# Reshaping a nanobody against a bacterial glutaredoxin

The target is a bacterial glutaredoxin, from a family of small redox proteins.

Target sequence: MQVLSYGTSWCAQTQLLRRLLDRLGVPYRYVDLETHPEVHPTLRFLTGGRLSHPVVYVGGEVLVEPTPAELERALWRRGYLWW

The site spans a helical stretch bearing Thr42, Phe45 and Leu46, the loop after it, and strands bearing Tyr6, Tyr57 and Val62. The binder is a nanobody, with residues numbered sequentially rather than by an antibody scheme.

Starting sequence: QVQLQESGGGLVMTGGSLRLSCAVSGRTDSIISMAWFRQAPGKEREFVSGMFWSTGKTYSADSVKDRFTISRDKTKNTVYLQMNSLKPEDTAVYYCAALVPADDVTSKYSGFILYWGQGTQVTVSS

Predicted starting complex, target first:
């Protein structure tokens, strides 16, 4: 399943994680929370009601506001990176 | 398909305790997260406490985080909500919910499907 990246265009952390995915060559789908309000209930479920972002779904694992290192480790753990 | 059945609700005095249970059946191997929500009469449904299924990591709303604890029994596919130090404002219908990845056929952007139980009433009296 493709990686899902949830965030906003004005959030630097969202864009930082997108650049990391691009640099690592990992295909992903970006979902902007401002243009896709239909996903807000899902994000509220995952974030404890606050609609926190960025949120990244990595093949069965959900990362809430991950650091680049946490995202890279999850990608490795879930089999999206070669080694 | 995921089916959720809540139990354990009832009447309790202020300061009391109650434990809710949620039996989970169906395709439980795809669940990403389980959570409890509640809805008081005339109010919006609000998040209470949740758990990521694979890691067991929990997260709770600030209003309950020092009083309510979500837990699970993996062998019984059951999720619990231990509610302590109950207050009249905790009076609500409590719902168990599950978040499951969506099939690409059913959703392009949401990525997930929410399943809800039928709810169990909790009433806290003075």
């Amino acid at each position: 399943m493709q990686v899902l990246s949830y965030g906003t265009s004005w959030c630097a952390q969202t864009q930082l994680l997108r650049r990391l995915l691009d640099r690592l060559g990992v295909p992903y789908r970006y979902v902007d929370l401002e243009t896709h309000p239909e996903v807000h209930p899902t994000l509220r479920f995952l974030t404890g009601g606050r609609l926190s972002h960025p949120v990244v779904y990595v093949g069965g694992e959900v990362l809430v506001e991950p650091t680049p290192a946490e995202l890279e480790r999850a990608l490795w753990r879930r089999g999206y990176l070669w080694w | 398909q995921v089916q959720l059945q809540e139990s354990g609700g009832g009447l309790v005095m202020t300061g009391g305790s109650l434990r809710l249970s949620c039996a989970v059946s169906g395709r439980t191997d795809s669940i990403i997260s389980m959570a409890w929500f509640r809805q008081a009469p005339g109010k919006e449904r609000e998040f209470v406490s949740g758990m990521f299924w694979s890691t067991g990591k929990t997260y709770s709303a600030d209003s309950v985080k020092d009083r309510f604890t979500i837990s699970r029994d993996k062998t019984k596919n059951t999720v619990y909500l231990q509610m302590n130090s109950l207050k009249p404002e905790d009076t609500a219908v409590y719902y168990c919910a599950a978040l499951v990845p969506a099939d690409d056929v059913t959703s392009k952007y949401s990525g997930f499907i929410l399943y809800w139980g039928q709810g169990t009433q909790v009433t806290v009296s003075s």

All structures and outcomes here are a model's predictions, plausible but untested. Each design makes two swaps in the incumbent, the best binder so far.

## L99W and K108T

Problem: In CDR3, Leu99 packs against target Thr42, Phe45 and Leu46, and Lys108's backbone hydrogen-bonds to target Arg29. How do tryptophan and threonine fare?

Solution: The design ranks far worse, with no reliable pose. Tryptophan may be too bulky against the helix.

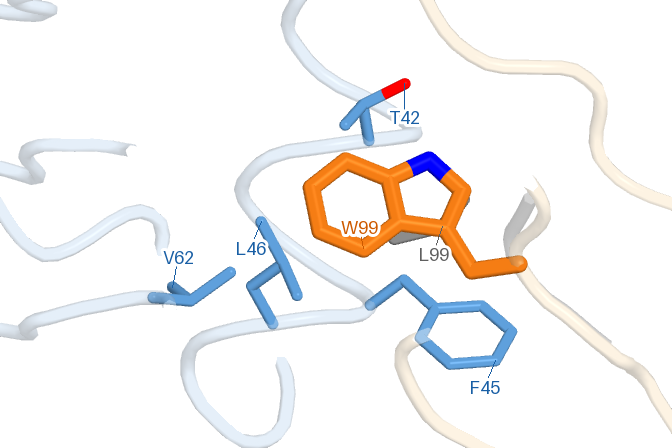
L99W laid onto the earlier pose near target Thr42, Phe45 and Leu46, with the old side chain gray, the new orange and the target blue. Dashes in these pictures mark polar contacts in a single prediction; a bond that most other predictions lack is treated as absent in the text.

## M34V and A35L

Problem: In CDR1, Met34 grazes target Phe45 and Ala35 rests against it. What do valine and leucine do?

Solution: They are predicted to impair binding severely, and the placement becomes uncertain. Leucine probably crowds the space Phe45 occupies.

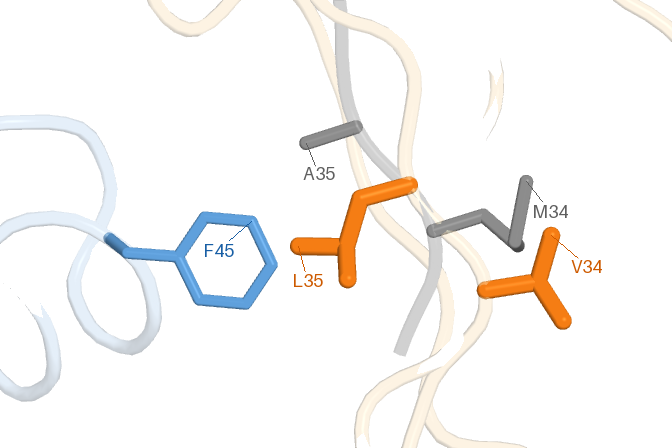
A35L and M34V beside target Phe45.

## I32V and S110D

Problem: Ile32 touches target Tyr57 and Gly60, and Ser110's backbone hydrogen-bonds to target Tyr6. What follows from valine and aspartate?

Solution: The design ranks better and becomes the incumbent. Val32 keeps only Tyr57. Asp110 retains the backbone bond, meets target Val39 and hydrogen-bonds to target Thr42. A carboxylate suits that hydroxyl and may explain the gain, though neither swap is tested alone.

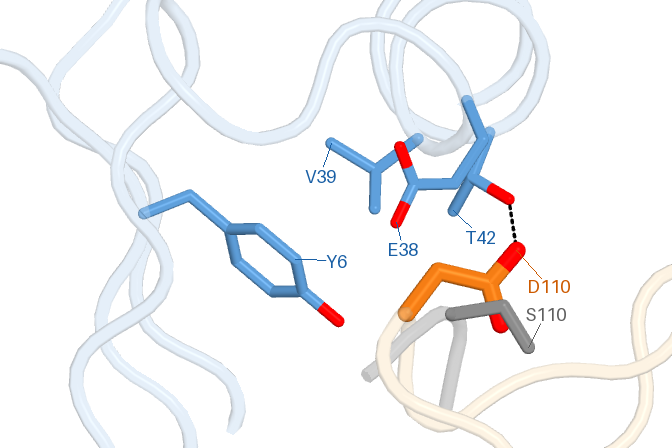
S110D with target Tyr6, Val39 and Thr42.

## F52R and Y109L

Problem: Phe52 in CDR2 lies against target Val62, and Tyr109 against target His36. Can arginine and leucine replace these rings?

Solution: Binding is predicted to weaken. Arg52 trades Val62 for a hydrogen bond to target Leu46's backbone, while Leu109 touches target Val31, His36 and Val39. Lost nonpolar packing at 52 may outweigh these additions.

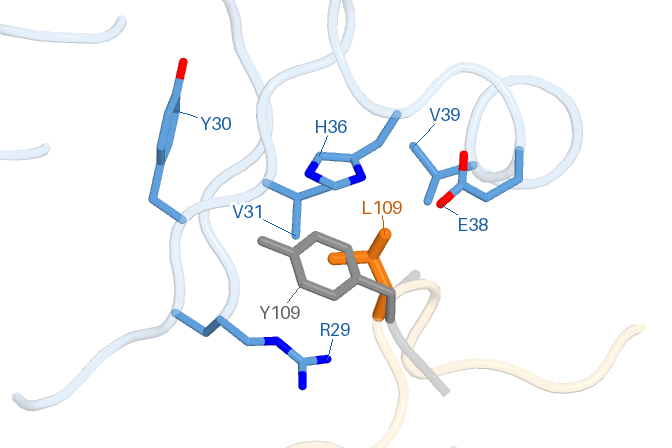
Y109L among target Val31, His36 and Val39.

## F52G and T106A

Problem: Phe52 covers target Val62, and Thr106 brushes target Arg29. What if both shrink?

Solution: The pair is predicted to be strongly deleterious. Neither new residue holds a steady contact, and binder Tyr59 loses target Leu46, though binder Pro101 gains target Met1. Removing the ring probably leaves a hydrophobic patch uncovered.

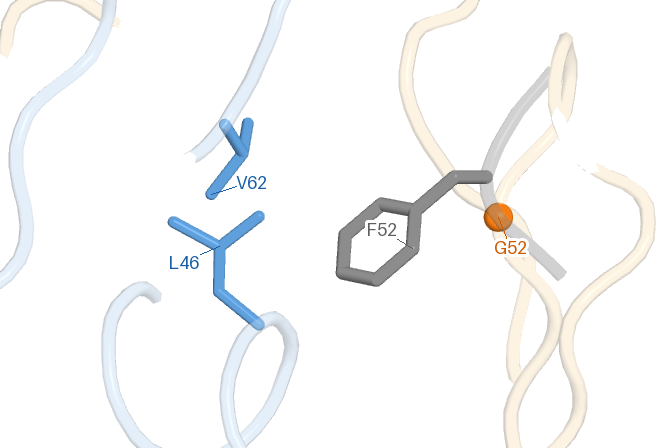
F52G near target Leu46 and Val62.

## A35E and L99Y

Problem: Ala35 and Leu99 both meet target Phe45, with Leu99 also on Thr42 and Leu46. How do glutamate and tyrosine compare?

Solution: They rank far worse and yield no dependable pose. A buried charge and a larger ring could each disrupt this nonpolar cluster.

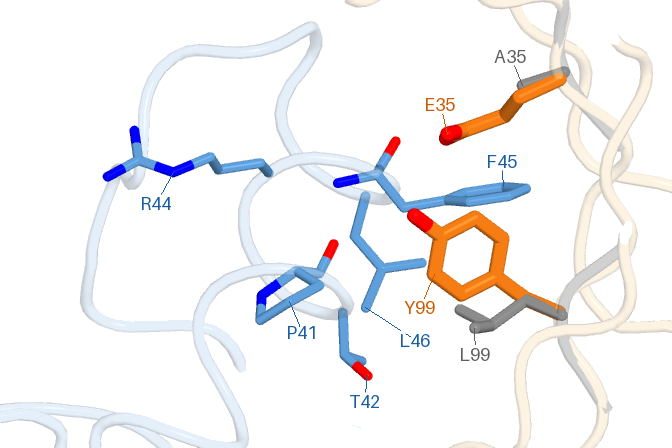
L99Y and A35E laid onto the earlier pose near target Thr42, Phe45 and Leu46.

## S33Y and Y109W

Problem: Ser33 sits against target Phe45, and Tyr109 against target His36. What happens when both grow?

Solution: The design is predicted to bind much more weakly. Tyr33 touches Phe45 and target Leu46, bonding to the latter's backbone, and Trp109 spreads over target Arg29, Val31, His36 and Glu38. But binder Val32 shifts from target Tyr57 to Val62, and binder Tyr59 loses its hydrogen bond, suggesting that the bulk displaces established contacts.

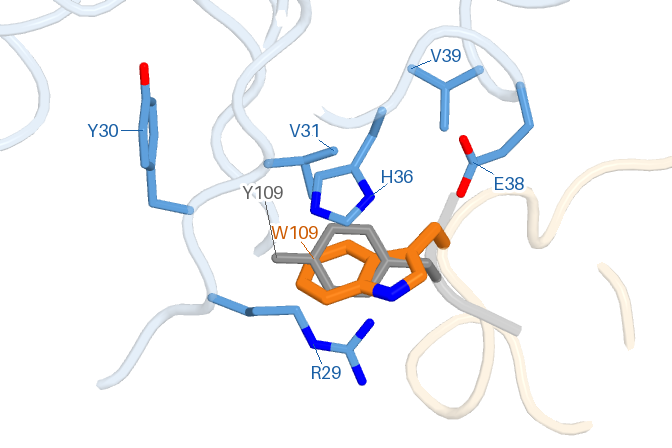
Y109W with target Arg29, Val31, His36 and Glu38.

## F52V and T106Q

Problem: Phe52 contacts target Val62, and Thr106 skims target Arg29. How do valine and glutamine perform?

Solution: The design ranks far worse. Gln106 still only skims Arg29, Val52 makes no lasting contact, and binder Tyr59 loses target Leu46. Valine is hydrophobic but apparently too short.

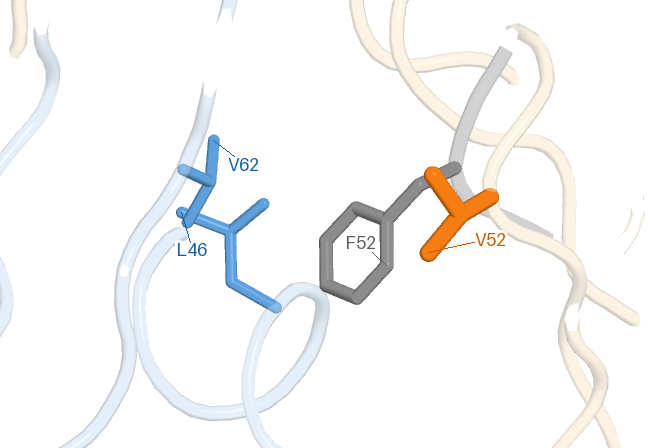
F52V near target Leu46 and Val62.

## Y59M and Y109L

Problem: Tyr59 in CDR2 hydrogen-bonds to target Phe45's backbone and packs against target Leu46 and Gly48. Tyr109 touches target His36. What do methionine and leucine offer?

Solution: They are predicted to impair binding. Leu109 keeps His36, and Met59 lies along target Leu46, Thr47 and Gly48. The missing hydrogen bond is a likely cost.

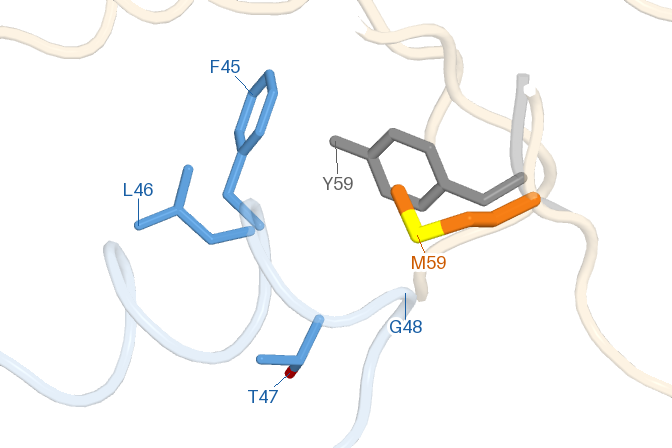
Y59M with target Phe45, Leu46, Thr47 and Gly48.

## V105Y and Y109Q

Problem: Val105's backbone hydrogen-bonds to target Arg29, and Tyr109 rests on target His36. What comes of tyrosine and glutamine?

Solution: The pair is predicted to be about neutral, so the incumbent stays. Tyr105 loses the bond and grazes target Gln2 and Arg29, while Gln109 keeps His36. Position 109 seems not to require a ring.

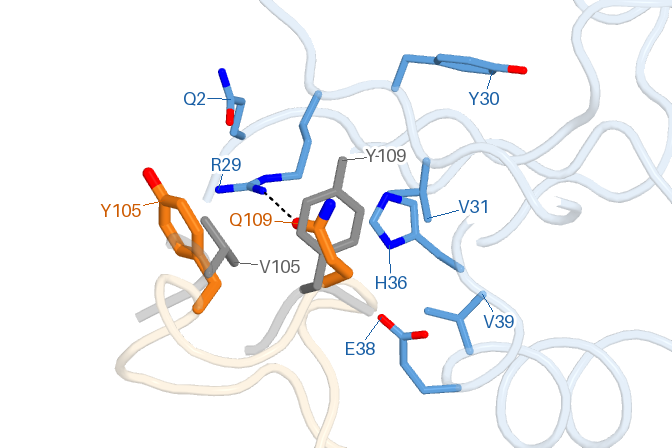
Y109Q and V105Y near target Gln2, Arg29 and His36.

## A35V and Y59W

Problem: Ala35 touches target Phe45, and Tyr59 bonds to that residue's backbone. What is the effect of valine and tryptophan?

Solution: The design ranks far worse, without a credible pose. Even valine may overfill position 35, and tryptophan is larger than tyrosine and lacks its hydroxyl.

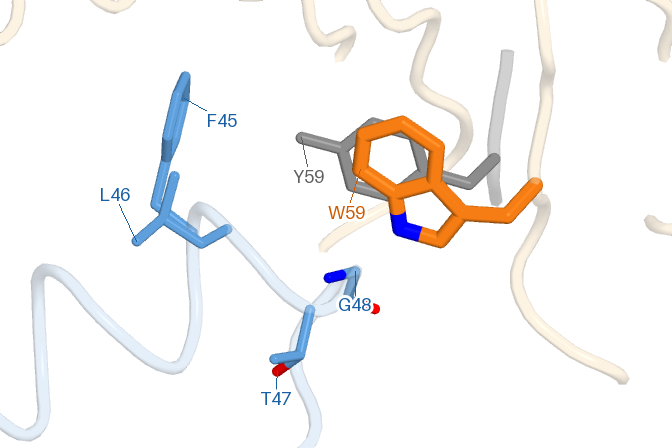
Y59W with target Phe45, Leu46, Thr47 and Gly48.

## L99K and G111R

Problem: Leu99 packs against target Thr42, Phe45 and Leu46, while Gly111 hardly reaches target Leu4 and Tyr6. What do two positive charges do?

Solution: Predicted binding is much weaker, and the pose changes. Lys99 bonds to the Phe45 and Leu46 backbones. Arg111 forms a salt bridge with target Glu61 but approaches the like-charged target Arg77. The original nonpolar surface probably accommodates these charges poorly.

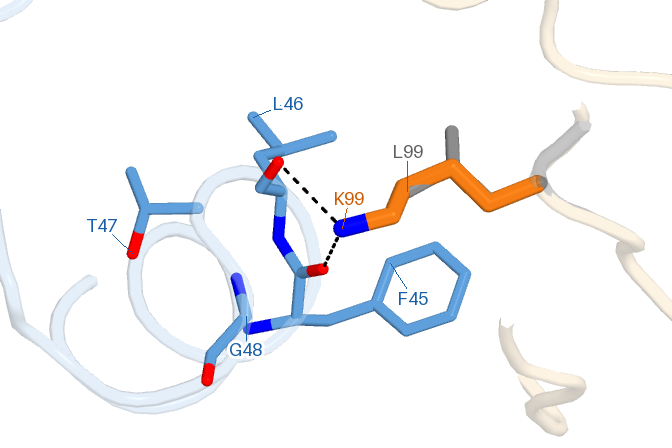
L99K with target Phe45, Leu46, Thr47 and Gly48, the old binder laid onto the new pose.

## Y59F and A98T

Problem: Tyr59 hydrogen-bonds to target Phe45's backbone, and Ala98 grazes Phe45. How do phenylalanine and threonine compare?

Solution: They rank worse. Thr98 remains marginal, and Phe59 keeps target Leu46 and Gly48 but loses the bond. This points to the hydroxyl, although A98T may contribute.

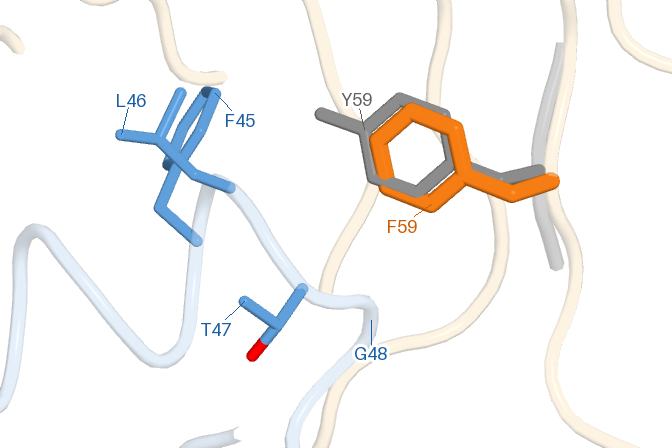
Y59F with target Phe45, Leu46, Thr47 and Gly48.

## A35L and F52V

Problem: Ala35 meets target Phe45, and Phe52 meets target Val62. What if one grows while the other shrinks?

Solution: The combination is predicted to be highly deleterious, and no trustworthy pose emerges. Crowding at one spot and a gap at the other are unlikely to cancel.

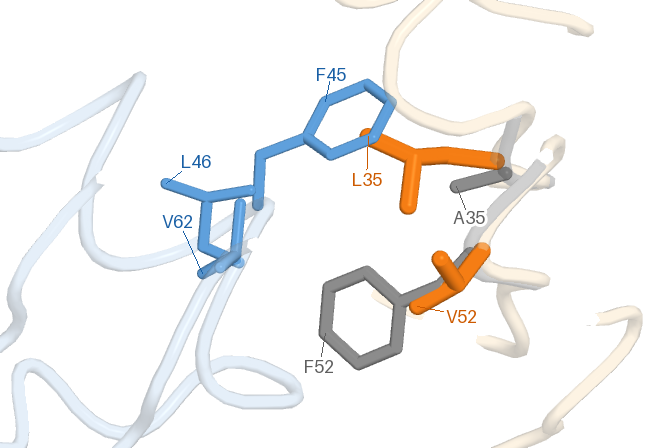
F52V and A35L laid onto the earlier pose near target Phe45, Leu46 and Val62.

## M34V and G111P

Problem: Met34 brushes target Phe45, and Gly111 brushes target Leu4 and Tyr6. Where do valine and proline lead?

Solution: They are predicted to improve binding, giving a new incumbent. Val34 has no steady contact, while Pro111 packs against Leu4 and may stiffen CDR3. Binder Thr55 gains target Glu61 and Lys108 packs on target Arg29, though binder Asp110 and Phe112 lose Tyr6. M34V's presence here suggests that A35L caused their earlier joint setback.

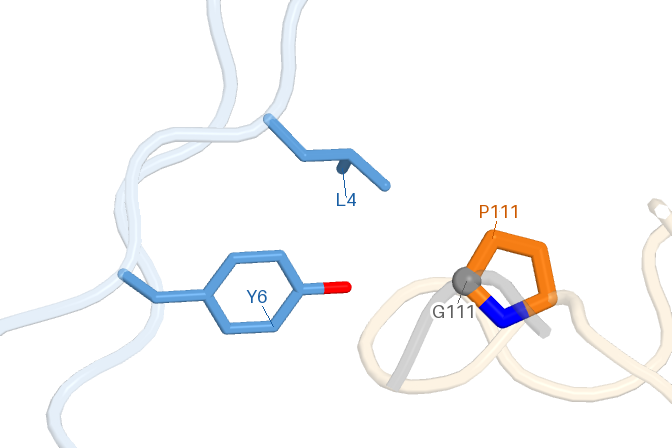
G111P beside target Leu4 and Tyr6.

## Y59M and F112W

Problem: Tyr59 bonds to target Phe45's backbone and lines Leu46 through Gly48. Phe112 packs against target Leu4, Thr42 and Tyr57. How do methionine and tryptophan fare?

Solution: The design ranks far worse. Met59 loses the bond and Leu46, and Trp112 trades Leu4 for a hydrogen bond to target Tyr6. Binder Val32 and Thr55 lose their partners, so the larger ring may shift the fit.

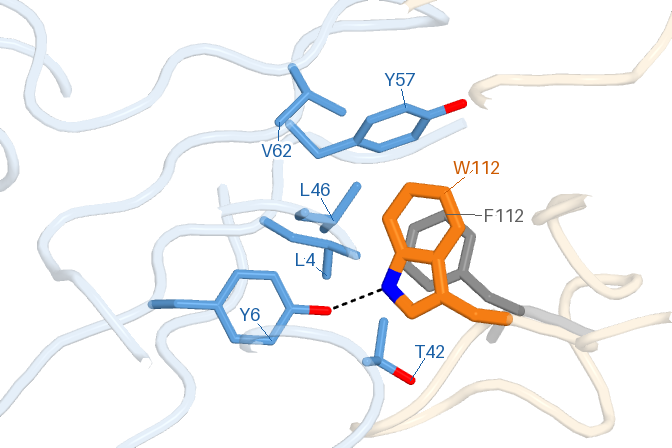
F112W among target Leu4, Tyr6, Thr42 and Tyr57.

## P101L and L114I

Problem: Pro101 grazes target Tyr57, and Leu114 lies against target Phe45. What do leucine and isoleucine bring?

Solution: The design is predicted to bind more tightly, and both swaps are kept. Leu101 remains peripheral, Ile114 adds target Pro41 to Phe45, and binder Ser54 hydrogen-bonds to target Gly60's backbone. Isoleucine's branching may fit the helix better, but the credit cannot be separated.

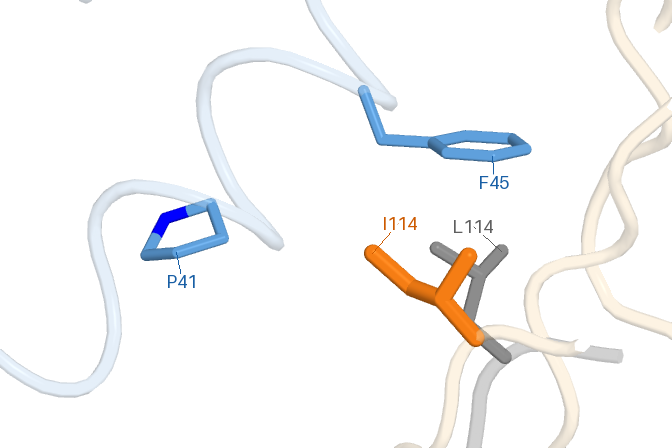
L114I with target Pro41 and Phe45.

## What this target wants

The best design carries I32V, M34V, P101L, S110D, G111P and L114I. It ranks far better than the start, with a confidently predicted interface.

Final sequence: QVQLQESGGGLVMTGGSLRLSCAVSGRTDSIVSVAWFRQAPGKEREFVSGMFWSTGKTYSADSVKDRFTISRDKTKNTVYLQMNSLKPEDTAVYYCAALVLADDVTSKYDPFIIYWGQGTQVTVSS

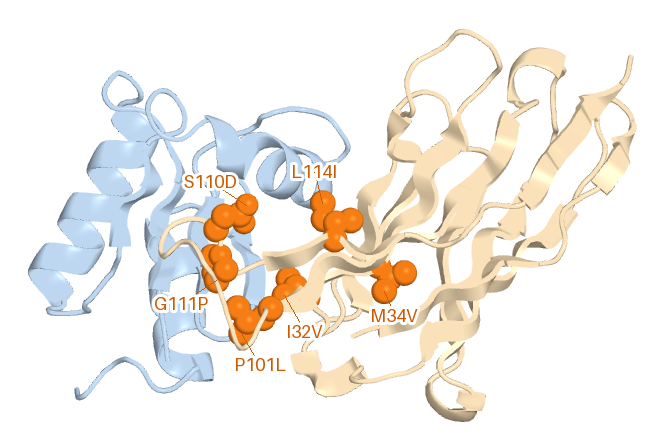
The final complex, with the target pale blue, the binder pale orange and changed side chains as orange spheres.

The predictions favor a close fit around target Phe45, formed by binder Ser33, Ala35, Phe37, Ala97, Leu99 and Ile114. They favor keeping 33 and 35 small and 99 aliphatic. In CDR2, they prefer phenylalanine at 52, reaching target Leu46 and Val62, and tyrosine at 59 for its backbone hydrogen bond.

In CDR3, the favored pattern is Asp110 bonding to target Thr42, Pro111 on target Leu4, and Phe112 against target Thr42 and Tyr57. Since swaps come in pairs, each preference is an inference. The predictions disfavor added bulk or charge around target Phe45, shortening binder Phe52 and removing binder Tyr59's hydroxyl, even when new contacts appear elsewhere.